Biochemist: The target is the ribosomal protein S18 acetylase RimI-like enzyme from Thermodesulfobacteriota, possibly just one domain of it: MLDFTALTADNFYDFEKEILSSEEVFPENIRESSESCLATLQSAGGMGLVAFFQGRYVGNVLGFQPLGEVFTDLKLHDVYGENSVNLIYLSNIVTLPEFQHQGFGRQLLKAFVNAAENAGFQKVGGHFRCNGSLKNFKALGGQELASFDNWYDTGETYTYCDLALGDCRPA

The starting design is a 72-residue minibinder: MKNWEKVKAALKELRRSGLSIEDIAERLREIFKEFGVPRFYLLHFLKMFESGNMTEEYIEKMIDSIRRRMER

A model of the two together, with the target as the first chain:
């Protein structure tokens, strides 16, 4: 049973310590800082969730609506061409190692997907390493659309996936 | 290469420039390449410029955060 709290620019500093401690699981050159988290939360469509289990921080998720030059820098034109897409981009999802393999990562992701659907987005998209987050995203109906080698100079290949929401789902 | 104050100054000048977001993005790429700032951080500056939320305080704090990581 996870408890979720909405994460916004207004309450970010209430959770700052926990969120920054979780970033140690990522490659150093893509680790988020307080300033990068705020950039996401202050962006169009910026949203996040923090998860707790019995009062203990479990993890968090962040996303935003990529527009303009951000859409271009994320290589989303490579995926969607010139088509208009009402997309929320899942920019960060983490579950602390001690809480992994208990279904919490999937619950956190599903909560974000539900929040995105309630906010009126047609798709959730993200770049994923070949890991548990990718597996969870695909289990919710996400589909792999493209691969990007050496994503942001990490030396790793990331897979872009999206998940159709609400009215965009096949009947 | 390690002149972080010059990076801050260039970004603050860019903030005041009145340029279109397309021109800001191109100038950001030039600044980051010139001073060797990792490309990942460019994305966050783009977000702040596009949202209209870029401030001198953000520039100061974000560049200081990048400096600390690169000095490890």

Where do they meet?

Structural biologist: The site spans the target's Glu28 to Ser33 loop, a helix carrying Glu35, Ser36 and Ala39, a nonpolar patch of Phe64, Val70 and Leu74, and acidic Glu69 and Asp73. The binder mainly uses helices 3 and 4, with helix 2 beside target Glu69. All structures here are computed, and every verdict rests on a predicted interface, not a measured affinity.

Biochemist: Taking the starting design as the current lead, what does Leu43Gly + Asn53Gln + Tyr58Leu do?

Structural biologist: It is predicted to bind far worse, and cannot be placed reliably on the target. In the lead, helix 3's Leu43 rests against target Val70 and Leu74, while loop residue Asn53 and helix 4's Tyr58 hydrogen-bond to the backbone of target Gln42 and Glu35, respectively. Their separate contributions are unresolved.

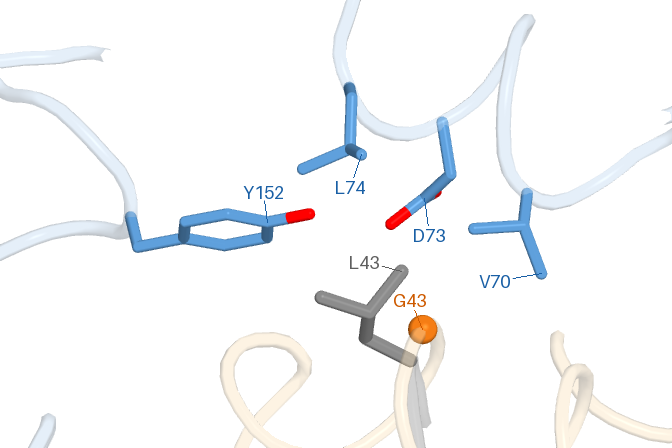
Leu43Gly, overlaid on the earlier pose near target Val70, Asp73 and Leu74, with the old side chain gray, the new orange and target residues blue. In every panel, a dashed line is a polar contact in that particular model; the text follows the consensus of the predictions, so the two can differ.

Biochemist: What about Lys47Ala + Asn53Asp + Met62Leu?

Structural biologist: A much weaker binder is expected, again without a dependable pose. Lys47, in helix 3, touches target Ala39, Phe64 and Val70 and hydrogen-bonds to Thr40; Met62, in helix 4, meets target Glu35. Alanine could leave a gap, and aspartate adds negative charge near an acidic surface, but no single replacement can be blamed.

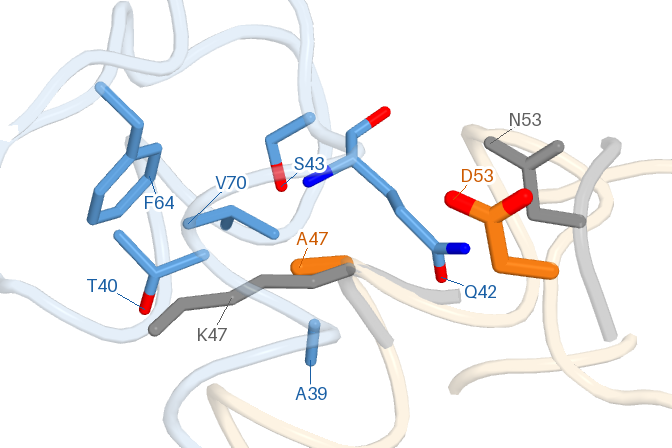
Lys47Ala and Asn53Asp, overlaid on the earlier pose near target Ala39, Gln42, Phe64 and Val70.

Biochemist: And Tyr41Trp?

Structural biologist: That is computed to be strongly unfavorable, leaving the binder's position uncertain. Tyr41, in helix 3, only grazes target Glu28, so its contacts don't explain the loss. The larger ring may fit poorly beside that loop.

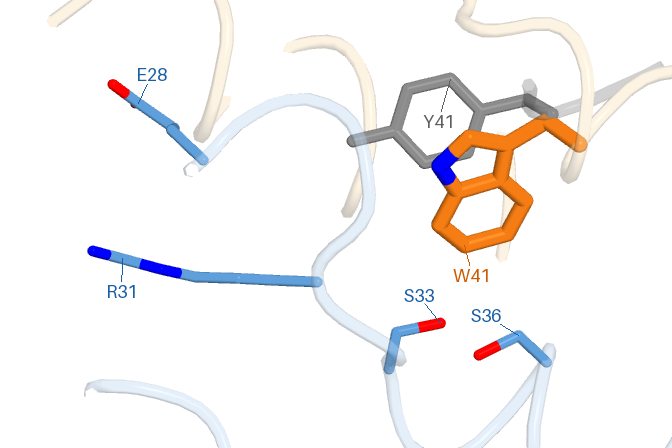
Tyr41Trp, overlaid on the earlier pose near target Glu28 and Arg31.

Biochemist: How does Ser65Lys fare?

Structural biologist: It is predicted to bind worse, with no trustworthy pose. Ser65, in helix 4, just brushes target Ser33 and Glu35. A nearby acid evidently doesn't guarantee a benefit from lysine, though the contacts leave the cause unclear.

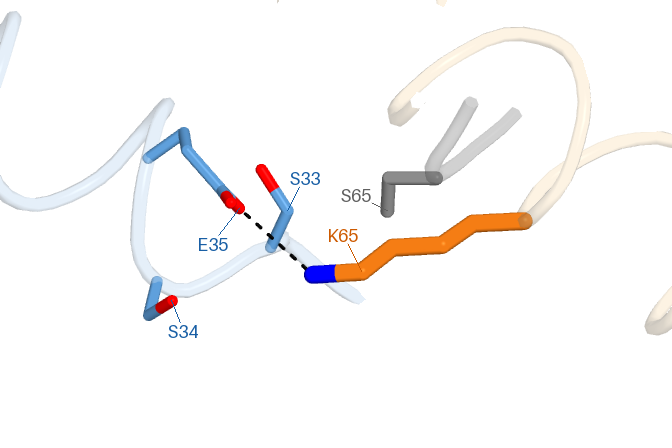
Ser65Lys beside target Ser33, Ser34 and Glu35.

Biochemist: What happens with Leu43Asn?

Structural biologist: Affinity is expected to fall sharply, and no reliable arrangement emerges. Asparagine is close to leucine in size but brings a polar amide to target Val70 and Leu74. This patch probably needs nonpolar bulk, which glycine also lacks.

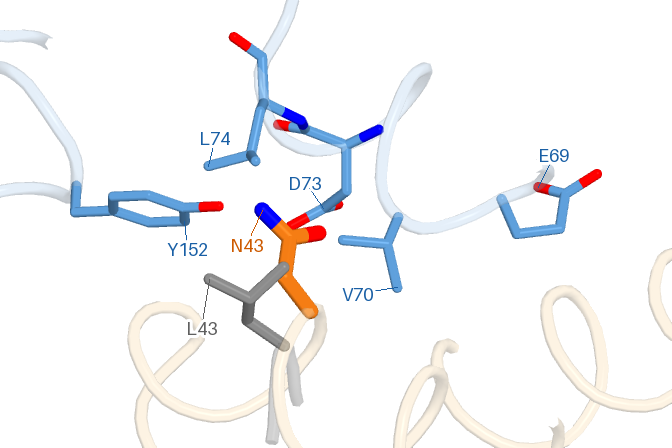
Leu43Asn, overlaid on the earlier pose near target Val70, Asp73 and Leu74.

Biochemist: What about Glu50Gln?

Structural biologist: This mutant is predicted to bind far better and becomes the current lead. Glu50, in helix 3, hydrogen-bonds to the backbone of target Glu69 and Val70; glutamine bonds to that of Leu67 and Glu69. The amide can donate as well as accept hydrogen bonds and removes a negative charge beside Glu69, which plausibly explains the gain. Binder Tyr41 also acquires bonds to the backbone of target Glu28 and Arg31, although binder Arg29 loses its salt bridge with Glu69.

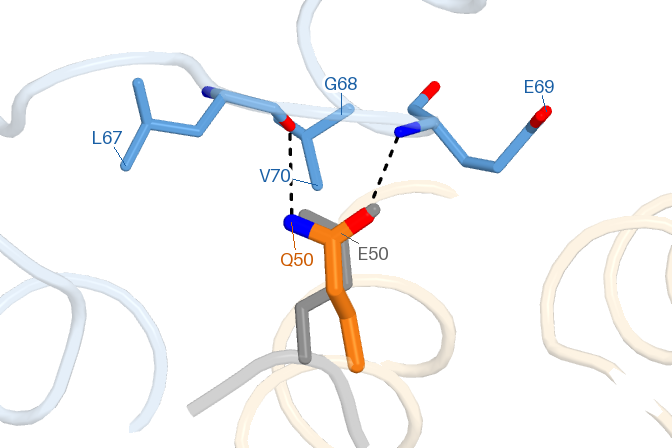
Glu50Gln beside target Leu67, Gly68, Glu69 and Val70.

Biochemist: On that background, what does His44Phe do?

Structural biologist: It is expected to reduce affinity greatly, and the model settles on no convincing pose. His44, in helix 3, lies against target Ser36. Phenylalanine keeps a ring but lacks histidine's nitrogens, which may matter next to a hydroxyl.

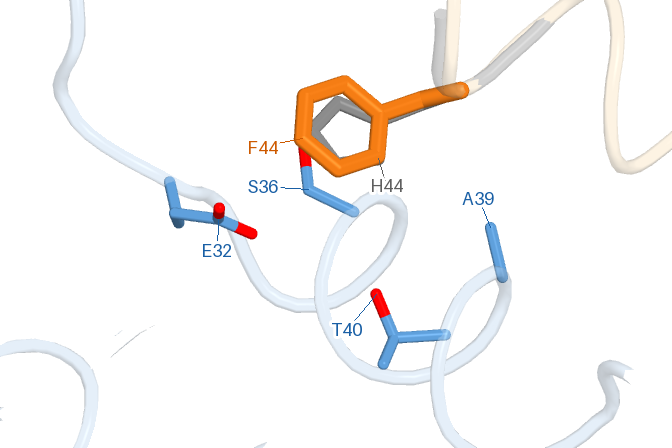
His44Phe, overlaid on the earlier pose near target Glu32, Ser36 and Thr40.

Biochemist: And Lys47Leu?

Structural biologist: The replacement is computed to be favorable and is carried forward with Gln50. Lysine's hydrogen bond to target Thr40 disappears, but leucine keeps the contacts with Phe64 and Val70 and adds Ala39. Binder Leu43 now reaches Phe64 too. This nonpolar patch seems to suit a branched hydrocarbon better than a charged chain.

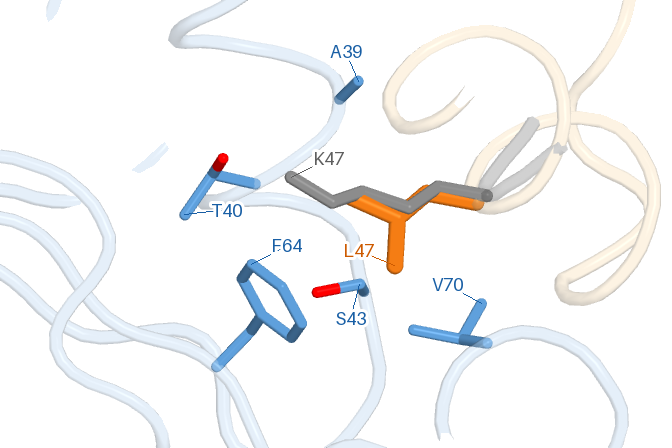
Lys47Leu among target Ala39, Thr40, Phe64 and Val70.

Biochemist: How does Tyr41Thr compare?

Structural biologist: It is expected to be a weaker binder than the current lead. Tyrosine lies along target Asn29 and Arg31 and bonds to the backbone of Glu28 and Arg31, whereas threonine makes no lasting contact. Considering tryptophan too, the position seems to need a hydroxyl held at tyrosine's reach.

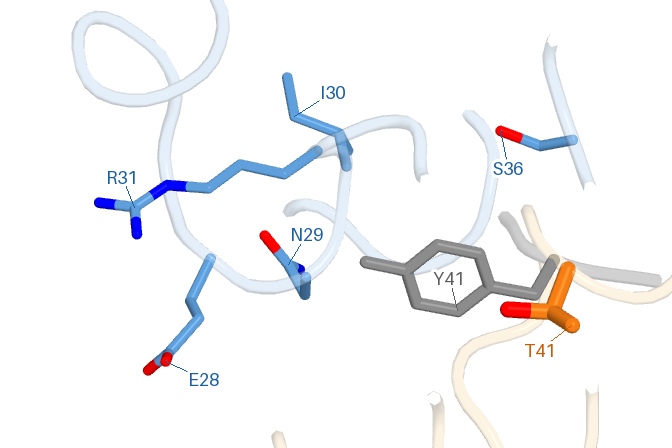
Tyr41Thr beside the target loop from Glu28 to Arg31.

Biochemist: What of Gln50Asn?

Structural biologist: Binding is predicted to be worse. Asparagine keeps the hydrogen bond to the backbone of target Leu67 but loses the one to Glu69. It is a methylene shorter, so length apparently matters along with the neutral amide.

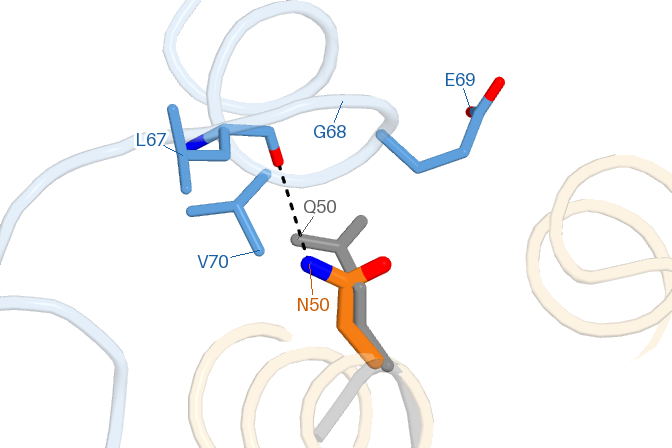
Gln50Asn beside target Leu67, Gly68 and Glu69.

Biochemist: And Met62Asn?

Structural biologist: That is computed to be unfavorable. Methionine leans on target Glu35 and Ser36; asparagine still touches Glu35 and forms hydrogen bonds with Ser33 and Ser36. However, binder His44 loses its bond to Ser36, and Tyr58 its bond to the Glu35 backbone. The new bonds may come at the expense of more useful ones.

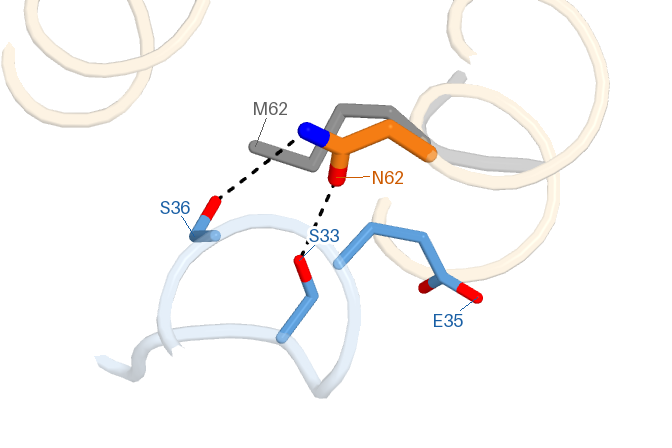
Met62Asn beside target Ser33, Glu35 and Ser36.

Biochemist: What does His44Leu give?

Structural biologist: A weaker binder is expected. In the current lead, histidine touches target Glu32 and hydrogen-bonds to Ser36. Leucine contacts Ser36 and Ala39 but cannot form that bond, and binder Tyr41 loses its bond to the Arg31 backbone. Together with phenylalanine, this suggests a preference for a polar side chain here.

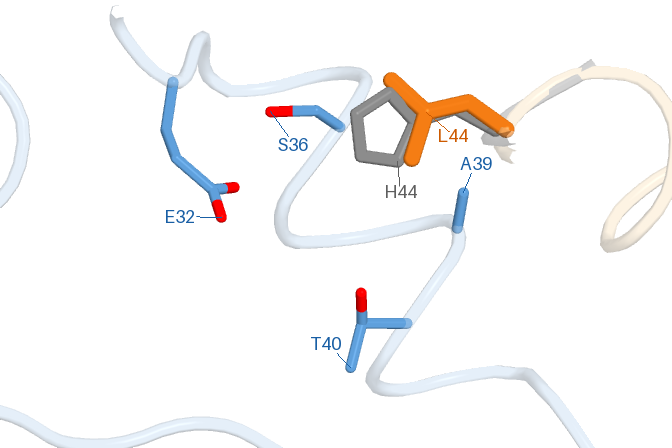
His44Leu near target Glu32, Ser36 and Ala39.

Biochemist: How about Ile21Met + Val37Leu + Ser65Phe?

Structural biologist: The combination is expected to enhance affinity, and all three replacements join the current lead. In helix 2, Met21 touches target Glu69, as isoleucine does. Loop position 37 has no persistent target contact with either residue. Phe65 trades serine's hydrogen bond to target Ser33 for contact through its ring. These changes don't clearly explain the gain, and none can be credited alone.

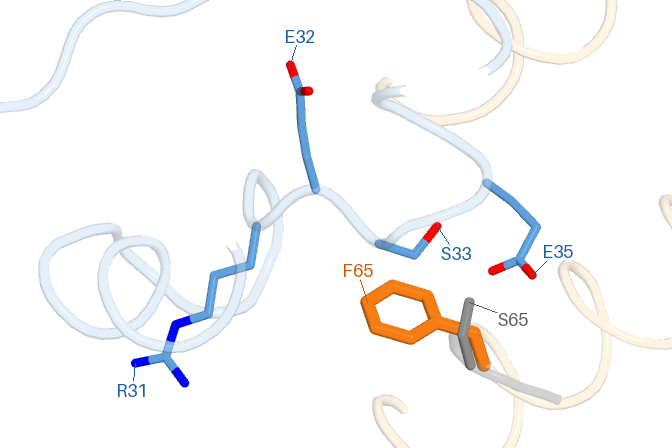
Ser65Phe near target Arg31, Ser33 and Glu35.

Biochemist: What about Arg39Leu + Met48Val + Met62Lys?

Structural biologist: This mutant is predicted to bind much worse. In helix 3, Leu39 retains contact with target Tyr152 but gives up arginine's salt bridge to Asp73 and contact with Asp153, while Val48 scarcely reaches target Ala39, which methionine covers. Lys62 gains a salt bridge to target Glu32 and a hydrogen bond to Ser36, but binder His44 loses its own Ser36 bond, as with Asn62. Any of these changes could contribute.

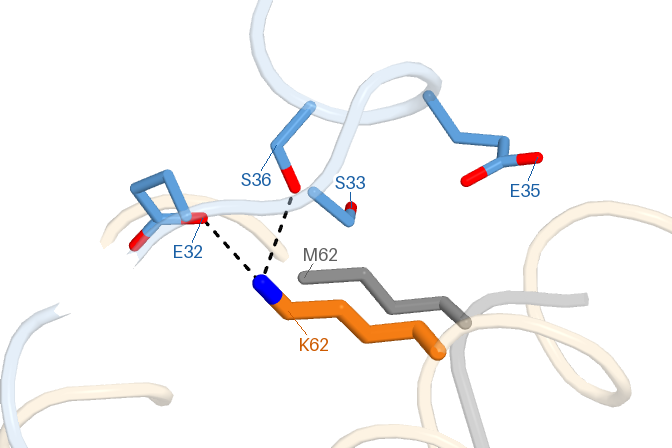
Met62Lys near target Glu32, Glu35 and Ser36.

Biochemist: And Lys61Arg?

Structural biologist: Predicted binding is essentially unchanged, so lysine stays. Both side chains reach from helix 4 to target Glu35, and arginine adds a salt bridge. Its benefit may be offset by the cost of displacing water from the charges.

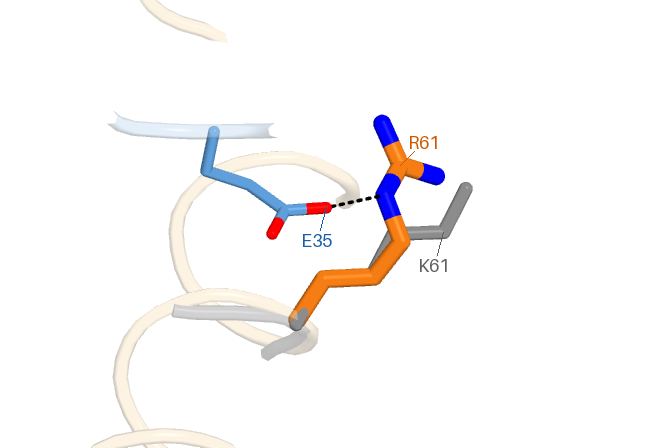
Lys61Arg beside target Glu35.

Biochemist: What does Arg72Gln do?

Structural biologist: It is computed to be about neutral and isn't kept. Neither residue at the binder's C-terminus stays in contact with the target, which probably explains the indifference.

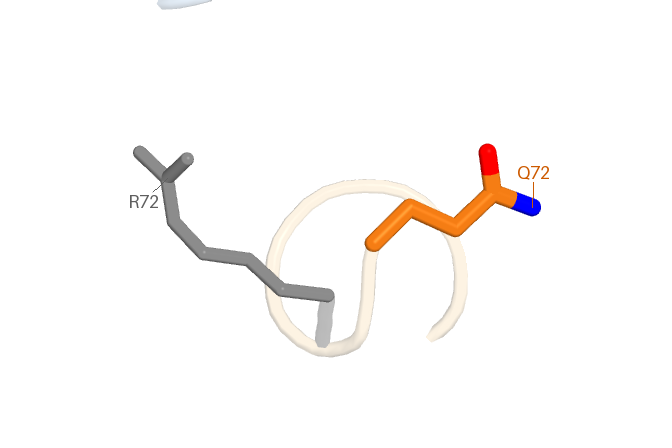
Arg72Gln, with no target residue near enough to draw.

Biochemist: And Leu46His?

Structural biologist: It is expected to reduce affinity. Leu46, in helix 3, rests against target Asp73, and histidine hydrogen-bonds to it instead. Binder Arg29 gains a salt bridge to Asp73, but Arg39 loses both its bridge to that residue and its contact with target Tyr152. Histidine may disturb a better arrangement around the acid.

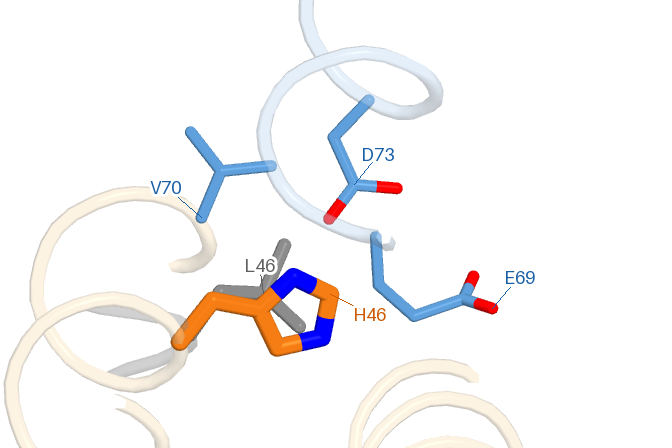
Leu46His near target Glu69, Val70 and Asp73.

Biochemist: Which design comes out best overall?

Structural biologist: The one carrying Ile21Met + Val37Leu + Lys47Leu + Glu50Gln + Ser65Phe. It is predicted to bind far better than the starting design, with a confidently modelled interface: MKNWEKVKAALKELRRSGLSMEDIAERLREIFKEFGLPRFYLLHFLLMFQSGNMTEEYIEKMIDFIRRRMER

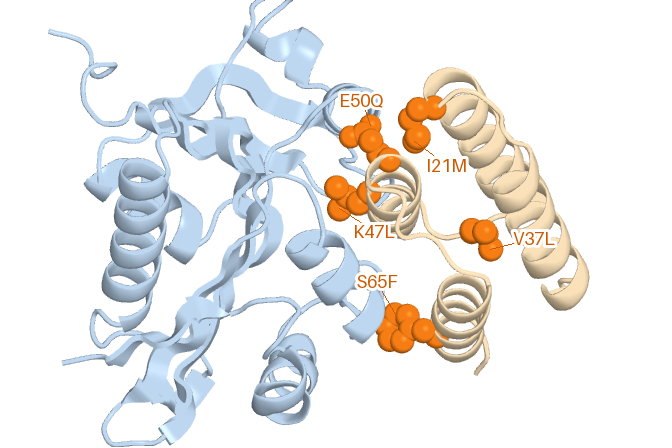
The whole final complex, with the target pale blue, the binder pale orange and side chains that differ from the start as orange spheres.

Biochemist: So what does this target want from a binder?

Structural biologist: The predictions favor a nonpolar center on helix 3, with leucines at binder positions 43 and 47 covering target Phe64, Val70 and Leu74. Around it they favor polar groups with the right reach: neutral Gln50 for the backbone of target Leu67 and Glu69, Tyr41 for the Arg31 backbone, and His44 for Ser36. Leucine is preferred to histidine at binder position 46, and methionine to asparagine at 62. The best model also pairs binder Arg39 with target Asp73, Arg29 with Glu69, Met48 with Ala39, Tyr58 with Glu35 and Phe65 with Ser33, though their individual worth is untested.

The predictions argue against a polar residue at binder position 43, a charge at 47 or 50, a shorter amide at 50, tryptophan or threonine at 41, nonpolar replacements at 44, and lysine at 65. An added hydrogen bond or salt bridge doesn't ensure better predicted binding, especially when neighboring residues lose theirs.